Mutational analysis of a nanobody designed against a nitrogen regulatory IIA protein

The starting design is a 122-residue nanobody modelled across several loops and an adjoining helical surface of its target, the nitrogen regulatory IIA component of the PTS system from Oxalobacteraceae. The target sequence may represent a single domain.

Target: MNTFSQYLLPENIFLDLRAANKLQAFALIAGLLERNCHINRALVYQKLYERENMDSTGLGSGVAIPHAQVAGIKQPIAAFVRLHAPLDFSAPDEQPVSELFVLLLPVRTTRDHLQILAELAGMLCDPQFRTGLGNAGDVSAVLQCLQKQTLAS

Starting nanobody: QVQLQESGGGLVQPGGSLTLSCAASGYTSYTFFSGWFRQAPGKENEGVAAITRSGGYTTYADSVKGRFTISRDNAKDTVYLRMNSLKPEDTAIYYCASLRTDLASSDIHLYWGQGTQVTVSS

Modelled complex:
């Protein structure tokens, strides 16, 4: 239904990621995506780091949307990450982040990646969606929550 | 609540230029992204350009890269889209969007403007 869910494979839902800090989380995610999606982990880490270092992707209310353009992919790759313990993302509300919506985008794409980010952002504006997602206890429940979320407006 | 107001649209000949402005008003919030989207008749809404709060990260649709430039003025809470070398296929309603966090409530909001018409006629 929504574009984020279209690119989210069940194997890219990570419900108990143990990381000591934001950068270690990116390194772990890059390794998991290399395994699952056959993309160079060093490149993924580099691009997530570079994008995050420009402006934090911590939105507030415990969520972040790490994203970056990555050479060598032909379509977006999505991941959902629930952290074992919340991490500092320098979010503007000073709350730590427990859930990451990760989006890797082609450098050149047949699909407008701005629309994907706007749709994801629209979903995250709904507090009932965030609460329902936080209560989802396994991969299937997470997928159902994400797939059921209609695009805001 | 935040309100976004676009301006600068109009009728222009192919090859011409326009600059769109999007001014935000209302209560103070933290801006993550501001961007421009467009919708042509019979087509889906598409992203055109986006810029982060610092201005350090910009992105463009392939169809406008090299012709359009997004910029921002944080003191005025205003985002600009400078459009050069306009083509008939750029004809659309252009909407400003802004992803913001209300610092008092931690609520996340995606605000949209009402749109401004750009028409490129041959």
């Amino acid at each position: 239904m929504n574009t984020f869910s279209q690119y989210l494979l069940p194997e890219n839902i990570f419900l108990d990621l143990r990381a000591a800090n934001k950068l270690q989380a990116f390194a772990l995610i890059a390794g998991l995506l290399e395994r699952n999606c056959h993309i160079n982990r060093a490149l993924v880490y580099q691009k997530l780091y570079e994008r995050e270092n420009m402006d934090s992707t911590g939105l507030g209310s415990g969520v972040a949307i790490p994203h970056a353009q990555v050479a060598g992919i032909k379509q977006p790759i999505a991941a959902f990450v629930r952290l074992h313990a919340p991490l500092d993302f320098s979010a503007p509300d000073e709350q730590p982040v427990s859930e990451l919506f990760v989006l890797l985008l082609p450098v050149r794409t047949t699909r407008d990646h701005l629309q994907i980010l706007a749709e994801l952002a629209g979903m995250l504006c709904d507090p009932q969606f965030r609460t329902g997602l936080g209560n989802a206890g396994d991969v299937s429940a997470v997928l159902q929550c994400l797939q059921k979320q209609t695009l805001a407006s | 609540q935040v309100q976004l107001q676009e301006s600068g649209g109009g009728l222009v000949q192919p090859g011409g230029s326009l600059t769109l402005s999007c001014a935000a008003s209302g209560y103070t919030s933290y801006t993550f992204f501001s961007g421009w989207f467009r919708q042509a008749p019979g087509k889906e809404n598409e992203g055109v350009a986006a810029i982060t709060r610092s201005g350090g990260y910009t992105t463009y649709a392939d169809s406008v890269k090299g012709r359009f430039t997004i910029s921002r003025d944080n003191a005025k809470d205003t985002v600009y889209l400078r459009m050069n070398s306009l083509k008939p296929e750029d004809t659309a309603i252009y909407y400003c969007a802004s992803l913001r966090t209300d610092l008092a409530s931690s609520d996340i909001h995606l605000y949209w403007g009402q749109g401004t018409q750009v028409t490129v006629s041959s």

Residues are numbered sequentially along each chain, without an antibody numbering scheme. CDR1 rests on target Gly58, Leu59 and Pro92, while CDR2 meets Arg51, Met54, Asp55 and Leu114. CDR3 covers Leu59, Ala121 and Cys125 and forms hydrogen bonds to Ser61, Asp93 and Gln95. The framework also takes part, with Phe37 against target Leu114 and Ala118.

All structures and changes in binding described here come from computation, and none has been checked by experiment. Each variant is made from, and compared with, the best design so far, called the template. Mutations are always in the nanobody.

1. Tyr30, a CDR1 residue resting on target Pro92, is mutated to Ile. Predicted binding is weaker. Ile30 still reaches the proline, but nanobody Leu103 loses its own contact with it. A flat aromatic ring may suit this proline, and the packing around it, better than a branched aliphatic group.

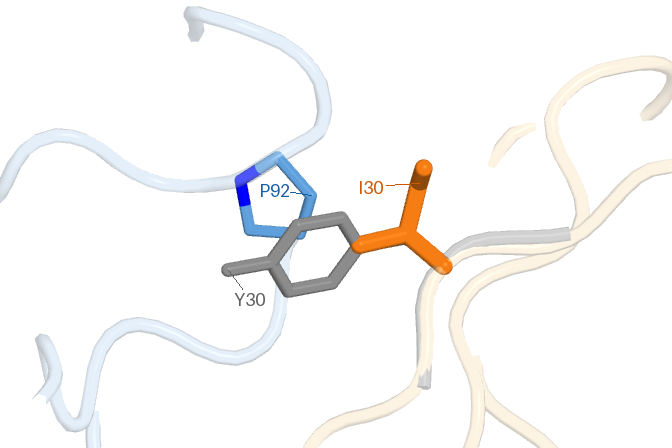
Tyr30 to Ile beside target Pro92, with the old side chain in gray, the new one in orange and target residues in blue. Dashes in these pictures mark polar contacts in a single prediction; the discussion ignores those that don't recur across predictions.

2. The mutation Ile108 to Thr alters a CDR3 side chain that lies against target Leu59 and Cys125. Predicted affinity decreases sharply, and the nanobody can no longer be placed reliably. Threonine keeps the branching of isoleucine but is smaller and polar, so it probably covers this hydrophobic patch poorly.

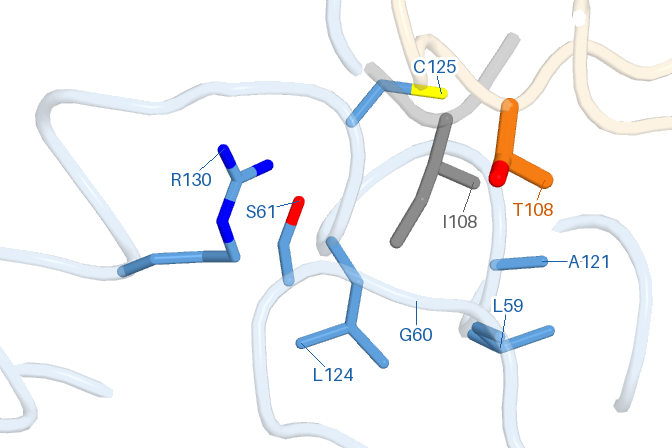
Ile108 to Thr, with target residues including Leu59, Ala121 and Cys125.

3. This variant combines Ser54 to Thr in CDR2 with Ser106 to Tyr in CDR3. Ser54 hydrogen-bonds to target Asp55 through backbone and side chain, while Ser106 bonds to Ser61 through its backbone and to Asp93 and Gln95 through its hydroxyl. The variant is far inferior by the score. Thr54 keeps only the side-chain bond, and Tyr106 lies against Asp93 without hydrogen bonding. Nanobody Phe37 gains contact with target Gln115, but Leu103 leaves Pro92. The lost polar interactions are a likely cause, though the two mutations cannot be separated.

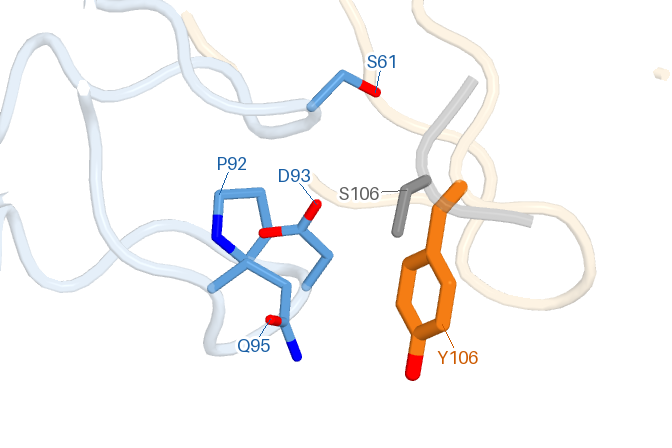
Ser106 to Tyr, with target Ser61, Pro92, Asp93 and Gln95.

4. Ser106 to Leu is paired with Leu110 to His, both in CDR3. The serine bonds to target Ser61, Asp93 and Gln95, whereas Leu110 only grazes Ala118, Gly122 and Cys125. The pair is predicted to destabilize the complex severely, and no dependable binding geometry emerges. Leucine may be too bulky and nonpolar for the serine's site, although the histidine could also contribute.

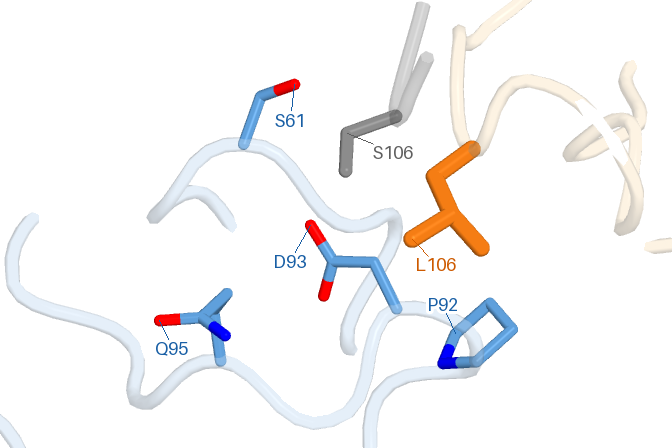
Ser106 to Leu, with target Ser61, Pro92, Asp93 and Gln95.

5. Thr52 to Arg in CDR2 accompanies Asp107 to Asn in CDR3. Thr52 touches and hydrogen-bonds to target Asp55, and Asp107 makes marginal contact with Ser61. Together the mutations are expected to reduce affinity. Arg52 gives up Asp55 and lies close to target Arg51, where like charges probably repel, while Asn107 remains peripheral. Nanobody Thr59 also loses target Leu114, and Ser106 loses its bond to Gln95.

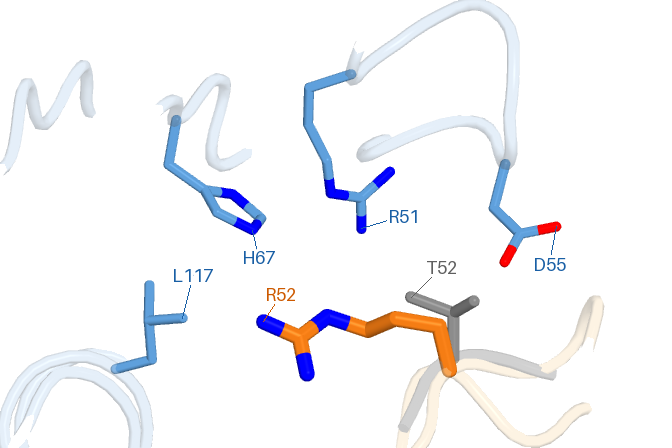
Thr52 to Arg, with target Arg51, Asp55, His67 and Leu117.

6. Two CDR3 residues change, Leu99 to Thr and Thr101 to Ser. Leu99 contacts target Leu59 and Ala121, and Thr101 bonds to the Leu59 backbone while touching Pro92. Predicted binding is much weaker, with the nanobody's position left uncertain. Both mutations remove nonpolar surface in the region of Leu59, which may explain the loss, but their individual shares are unknown.

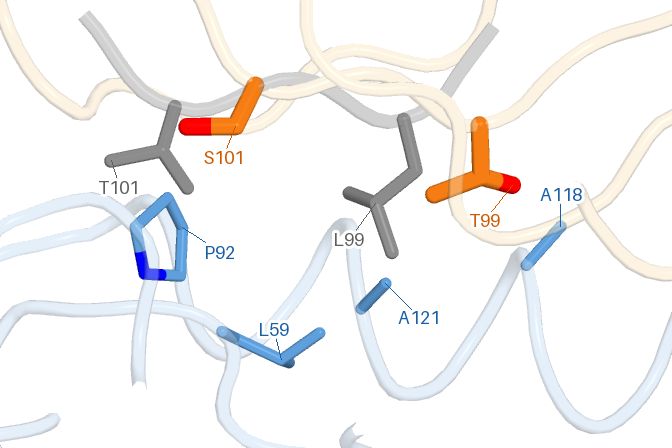
Leu99 to Thr and Thr101 to Ser, with target Leu59, Pro92, Ala118 and Ala121.

7. Ser106 to Ala, made alone, removes the hydroxyl that bonds to target Asp93 and Gln95. Predicted affinity decreases. Ala106 retains the backbone bond to Ser61 and still touches Asp93, and nanobody Asp62 gains a backbone-to-backbone bond with target Thr109. A methyl group left in polar surroundings, with no hydrogen bonds to compensate, is a plausible cause.

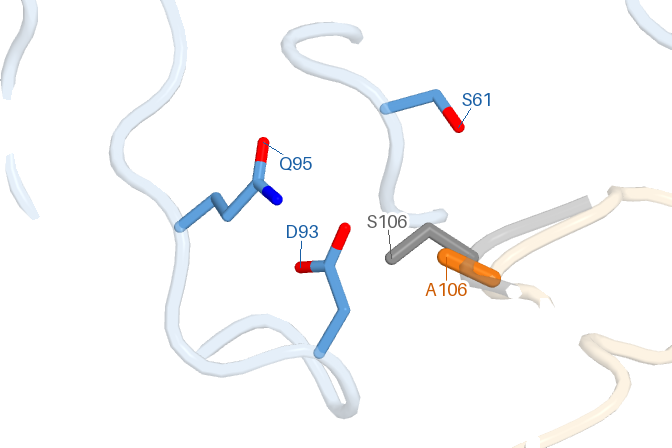
Ser106 to Ala, with target Ser61, Asp93 and Gln95.

8. Arg53 in CDR2, which only brushes target Asp55, is mutated to Gln. Predicted binding is essentially unchanged, and the template is retained. Gln53 makes no persistent contact with the target, suggesting that the arginine's charge contributes little despite the nearby carboxylate.

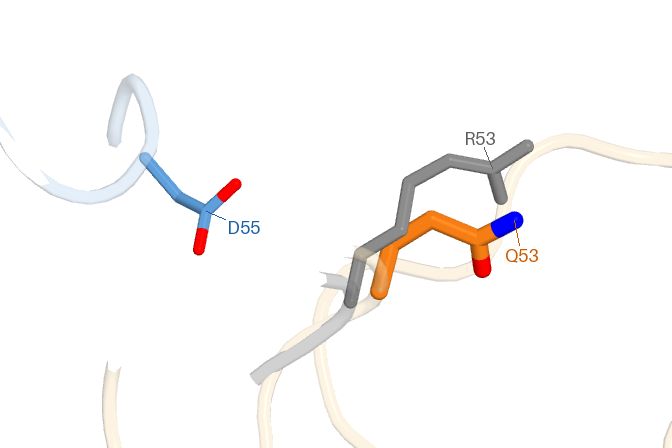
Arg53 to Gln beside target Asp55.

9. Phe33 to Glu places an acid at a CDR1 position with no consistent target contact. The variant is comparable by the score and is not adopted. Glu33 forms a salt bridge with target Arg51 and touches Leu114, but nanobody Thr59 shifts from Leu114 to His113, and Ser106 loses its bond to Gln95. These changes, or the cost of desolvating a carboxylate, may cancel the benefit of the ion pair.

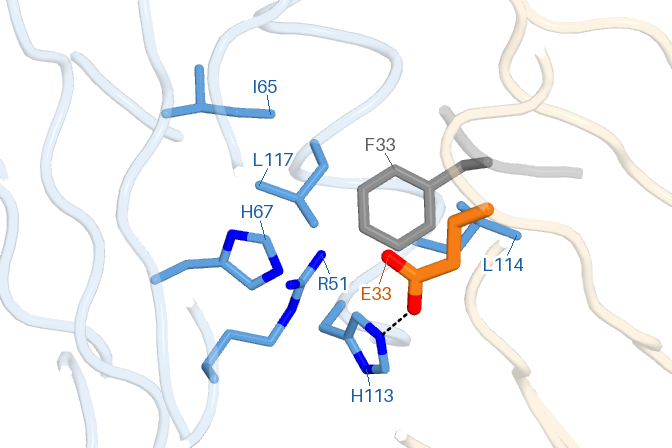
Phe33 to Glu, with target residues including Arg51, His113 and Leu114.

10. Gly56 in CDR2, in slight contact with target Met54, is mutated to Arg. Predicted affinity increases, and this variant becomes the template. Arg56 lies against Met54 and hydrogen-bonds to its backbone. The long aliphatic stem and polar tip of arginine appear to use a surface that glycine leaves uncovered.

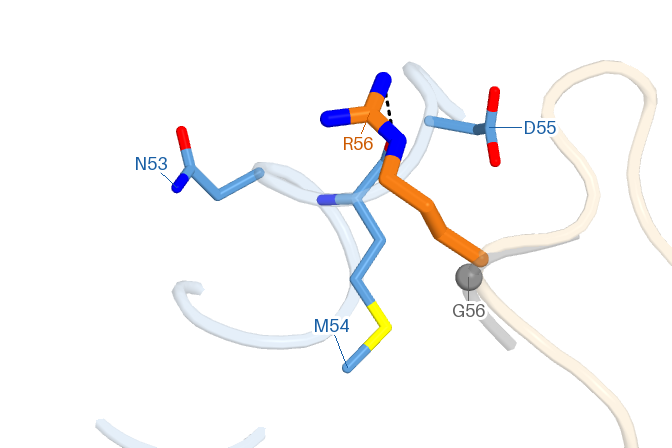
Gly56 to Arg, with target Asn53, Met54 and Asp55.

11. Thr52 to Arg is now combined with His109 to Met in CDR3. Thr52 bonds to target Asp55, and His109 is only just in contact with Cys125. The combination is expected to reduce affinity greatly, and the complex cannot be modelled with confidence. As in variant 5, arginine near target Arg51 is the likely difficulty, although neither variant tests it alone.

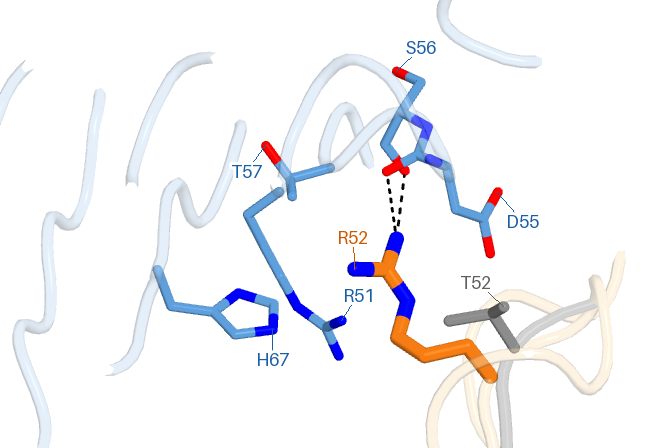
Thr52 to Arg, with target residues including Arg51, Asp55 and His67.

12. Thr52 to Ser is made together with Ser105 to Thr in CDR3. Thr52 touches and bonds to target Asp55, whereas Ser105 has no regular partner on the target. The variant is superior by the score, and both mutations enter the template. Ser52 preserves the interactions with Asp55, Thr105 stays clear of the target, and nanobody Thr59 gains contact with target His113. These small differences do not clearly explain the gain or assign it to either mutation.

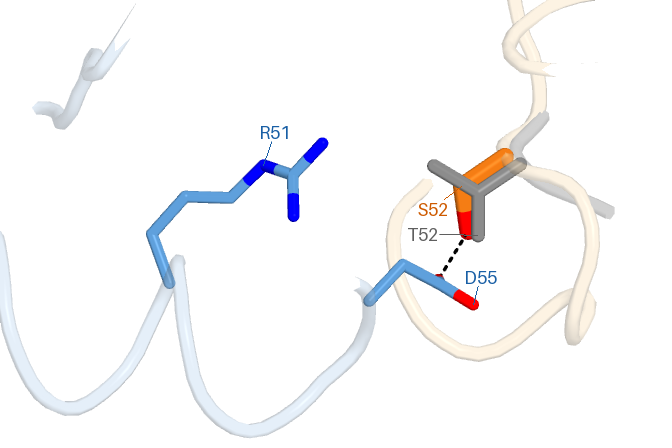
Thr52 to Ser, with target Arg51 and Asp55.

13. Ser106 to Gly removes the whole side chain that engages target Asp93 and Gln95. Predicted affinity stays about level, and the template keeps its serine. Only the backbone bond to Ser61 survives, so the hydroxyl is evidently not indispensable. Glycine may compensate through its conformational freedom, or by avoiding the nonpolar group that alanine presents, although alanine was tested on an earlier template.

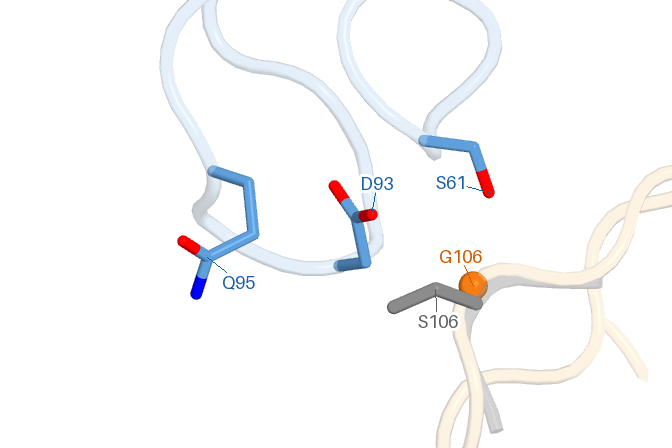
Ser106 to Gly, with target Ser61, Asp93 and Gln95.

14. Arg56, which lies on target Met54 and bonds to its backbone, is mutated to Tyr. The change is predicted to destabilize the complex. Tyr56 keeps the packing but not the hydrogen bond, suggesting that arginine's flexible, polar side chain offers something that bulk alone does not.

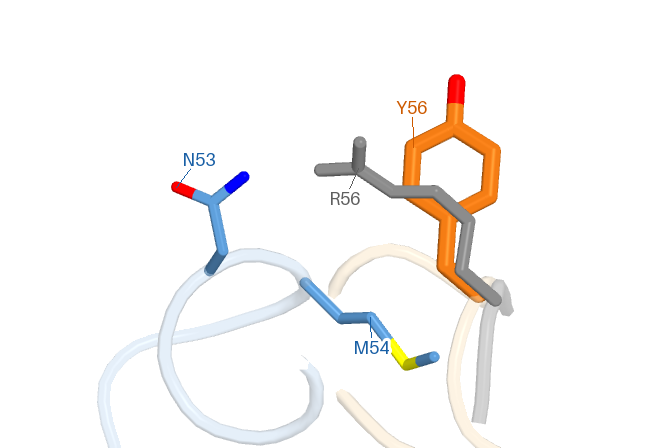
Arg56 to Tyr, with target Asn53 and Met54.

15. Phe32 to Arg replaces a CDR1 ring that, in the current template, rests on target Leu59. Predicted binding is far weaker, and no reliable arrangement of the two proteins is found. This single mutation probably both removes hydrophobic packing and forces a charge against a nonpolar surface.

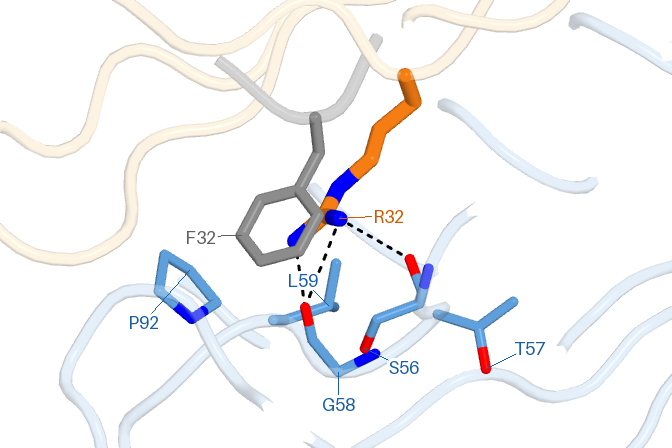
Phe32 to Arg, with target residues including Gly58, Leu59 and Pro92.

16. Leu99 in CDR3, which contacts target Ala121 in this template, is mutated to Phe. The variant is inferior by the score. Phe99 reaches Leu59 as well as Ala121, but nanobody Ser106 loses its bond to target Gln95. The larger, rigid ring may displace the rest of CDR3 enough to outweigh the added packing.

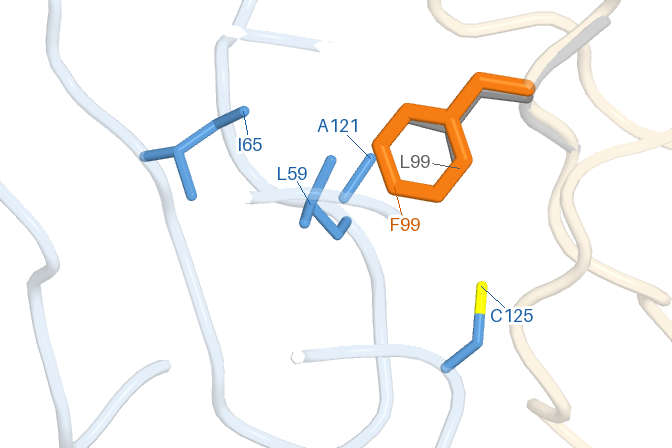
Leu99 to Phe, with target Leu59, Ile65, Ala121 and Cys125.

17. Arg53 to Asn shortens the CDR2 side chain that makes glancing contact with target Asp55. The mutation is expected to enhance affinity and is carried forward. Asn53 hydrogen-bonds to Asp55 through its backbone. Since glutamine was neutral here on an earlier template, the benefit probably comes from the loop conformation that asparagine favors rather than from removal of the charge.

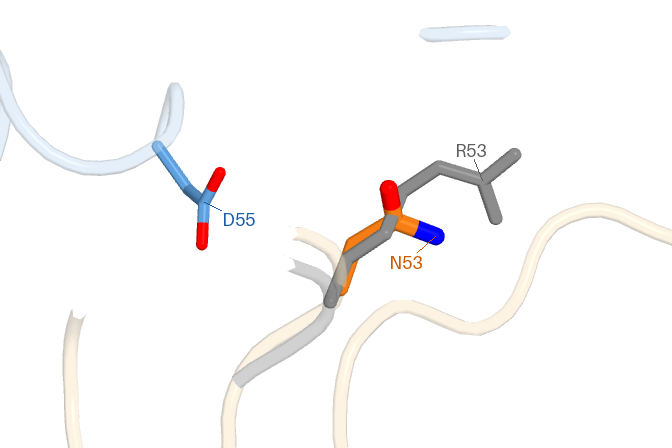
Arg53 to Asn beside target Asp55.

Variant 17 is the best design overall, carrying Thr52 to Ser, Arg53 to Asn, Gly56 to Arg and Ser105 to Thr. Its predicted binding is much stronger than that of the starting design, and its interface is modelled with confidence. Ser52, Asn53 and Ser54 all bond to target Asp55. Arg56 still lies on Met54, although its bond to that residue's backbone is absent from this model.

Final nanobody: QVQLQESGGGLVQPGGSLTLSCAASGYTSYTFFSGWFRQAPGKENEGVAAISNSGRYTTYADSVKGRFTISRDNAKDTVYLRMNSLKPEDTAIYYCASLRTDLATSDIHLYWGQGTQVTVSS

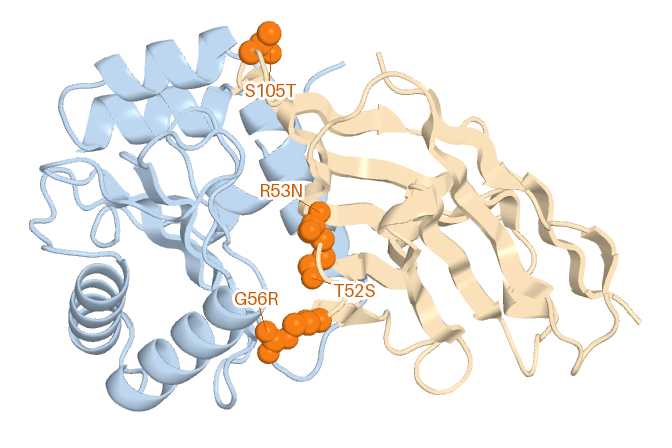
The final complex, with the target in pale blue, the nanobody in pale orange and side chains that differ from the starting design as orange spheres.

For this target, the predictions favor a closely fitted hydrophobic center bordered by small polar residues. The surface formed by target Leu59, Ala121 and Cys125 is best served by nanobody Phe32, Leu99 and Ile108. A charge at position 32, a smaller polar residue at 108 and an aromatic ring at 99 are all disfavored. Tyrosine is preferred to isoleucine at position 30, against target Pro92, and Thr101 is retained beside the Leu59 backbone.

Around target Asp55, the predictions favor compact hydrogen-bonding residues at nanobody positions 52 to 54, with arginine at 56 to cover Met54. Arginine is best avoided at 52, close to target Arg51, and a salt bridge to Arg51 from position 33 brings no net predicted gain. Position 106 should stay small and keep its backbone bond to target Ser61: serine and glycine are accommodated, whereas variants carrying alanine, leucine or tyrosine all have weaker predicted binding.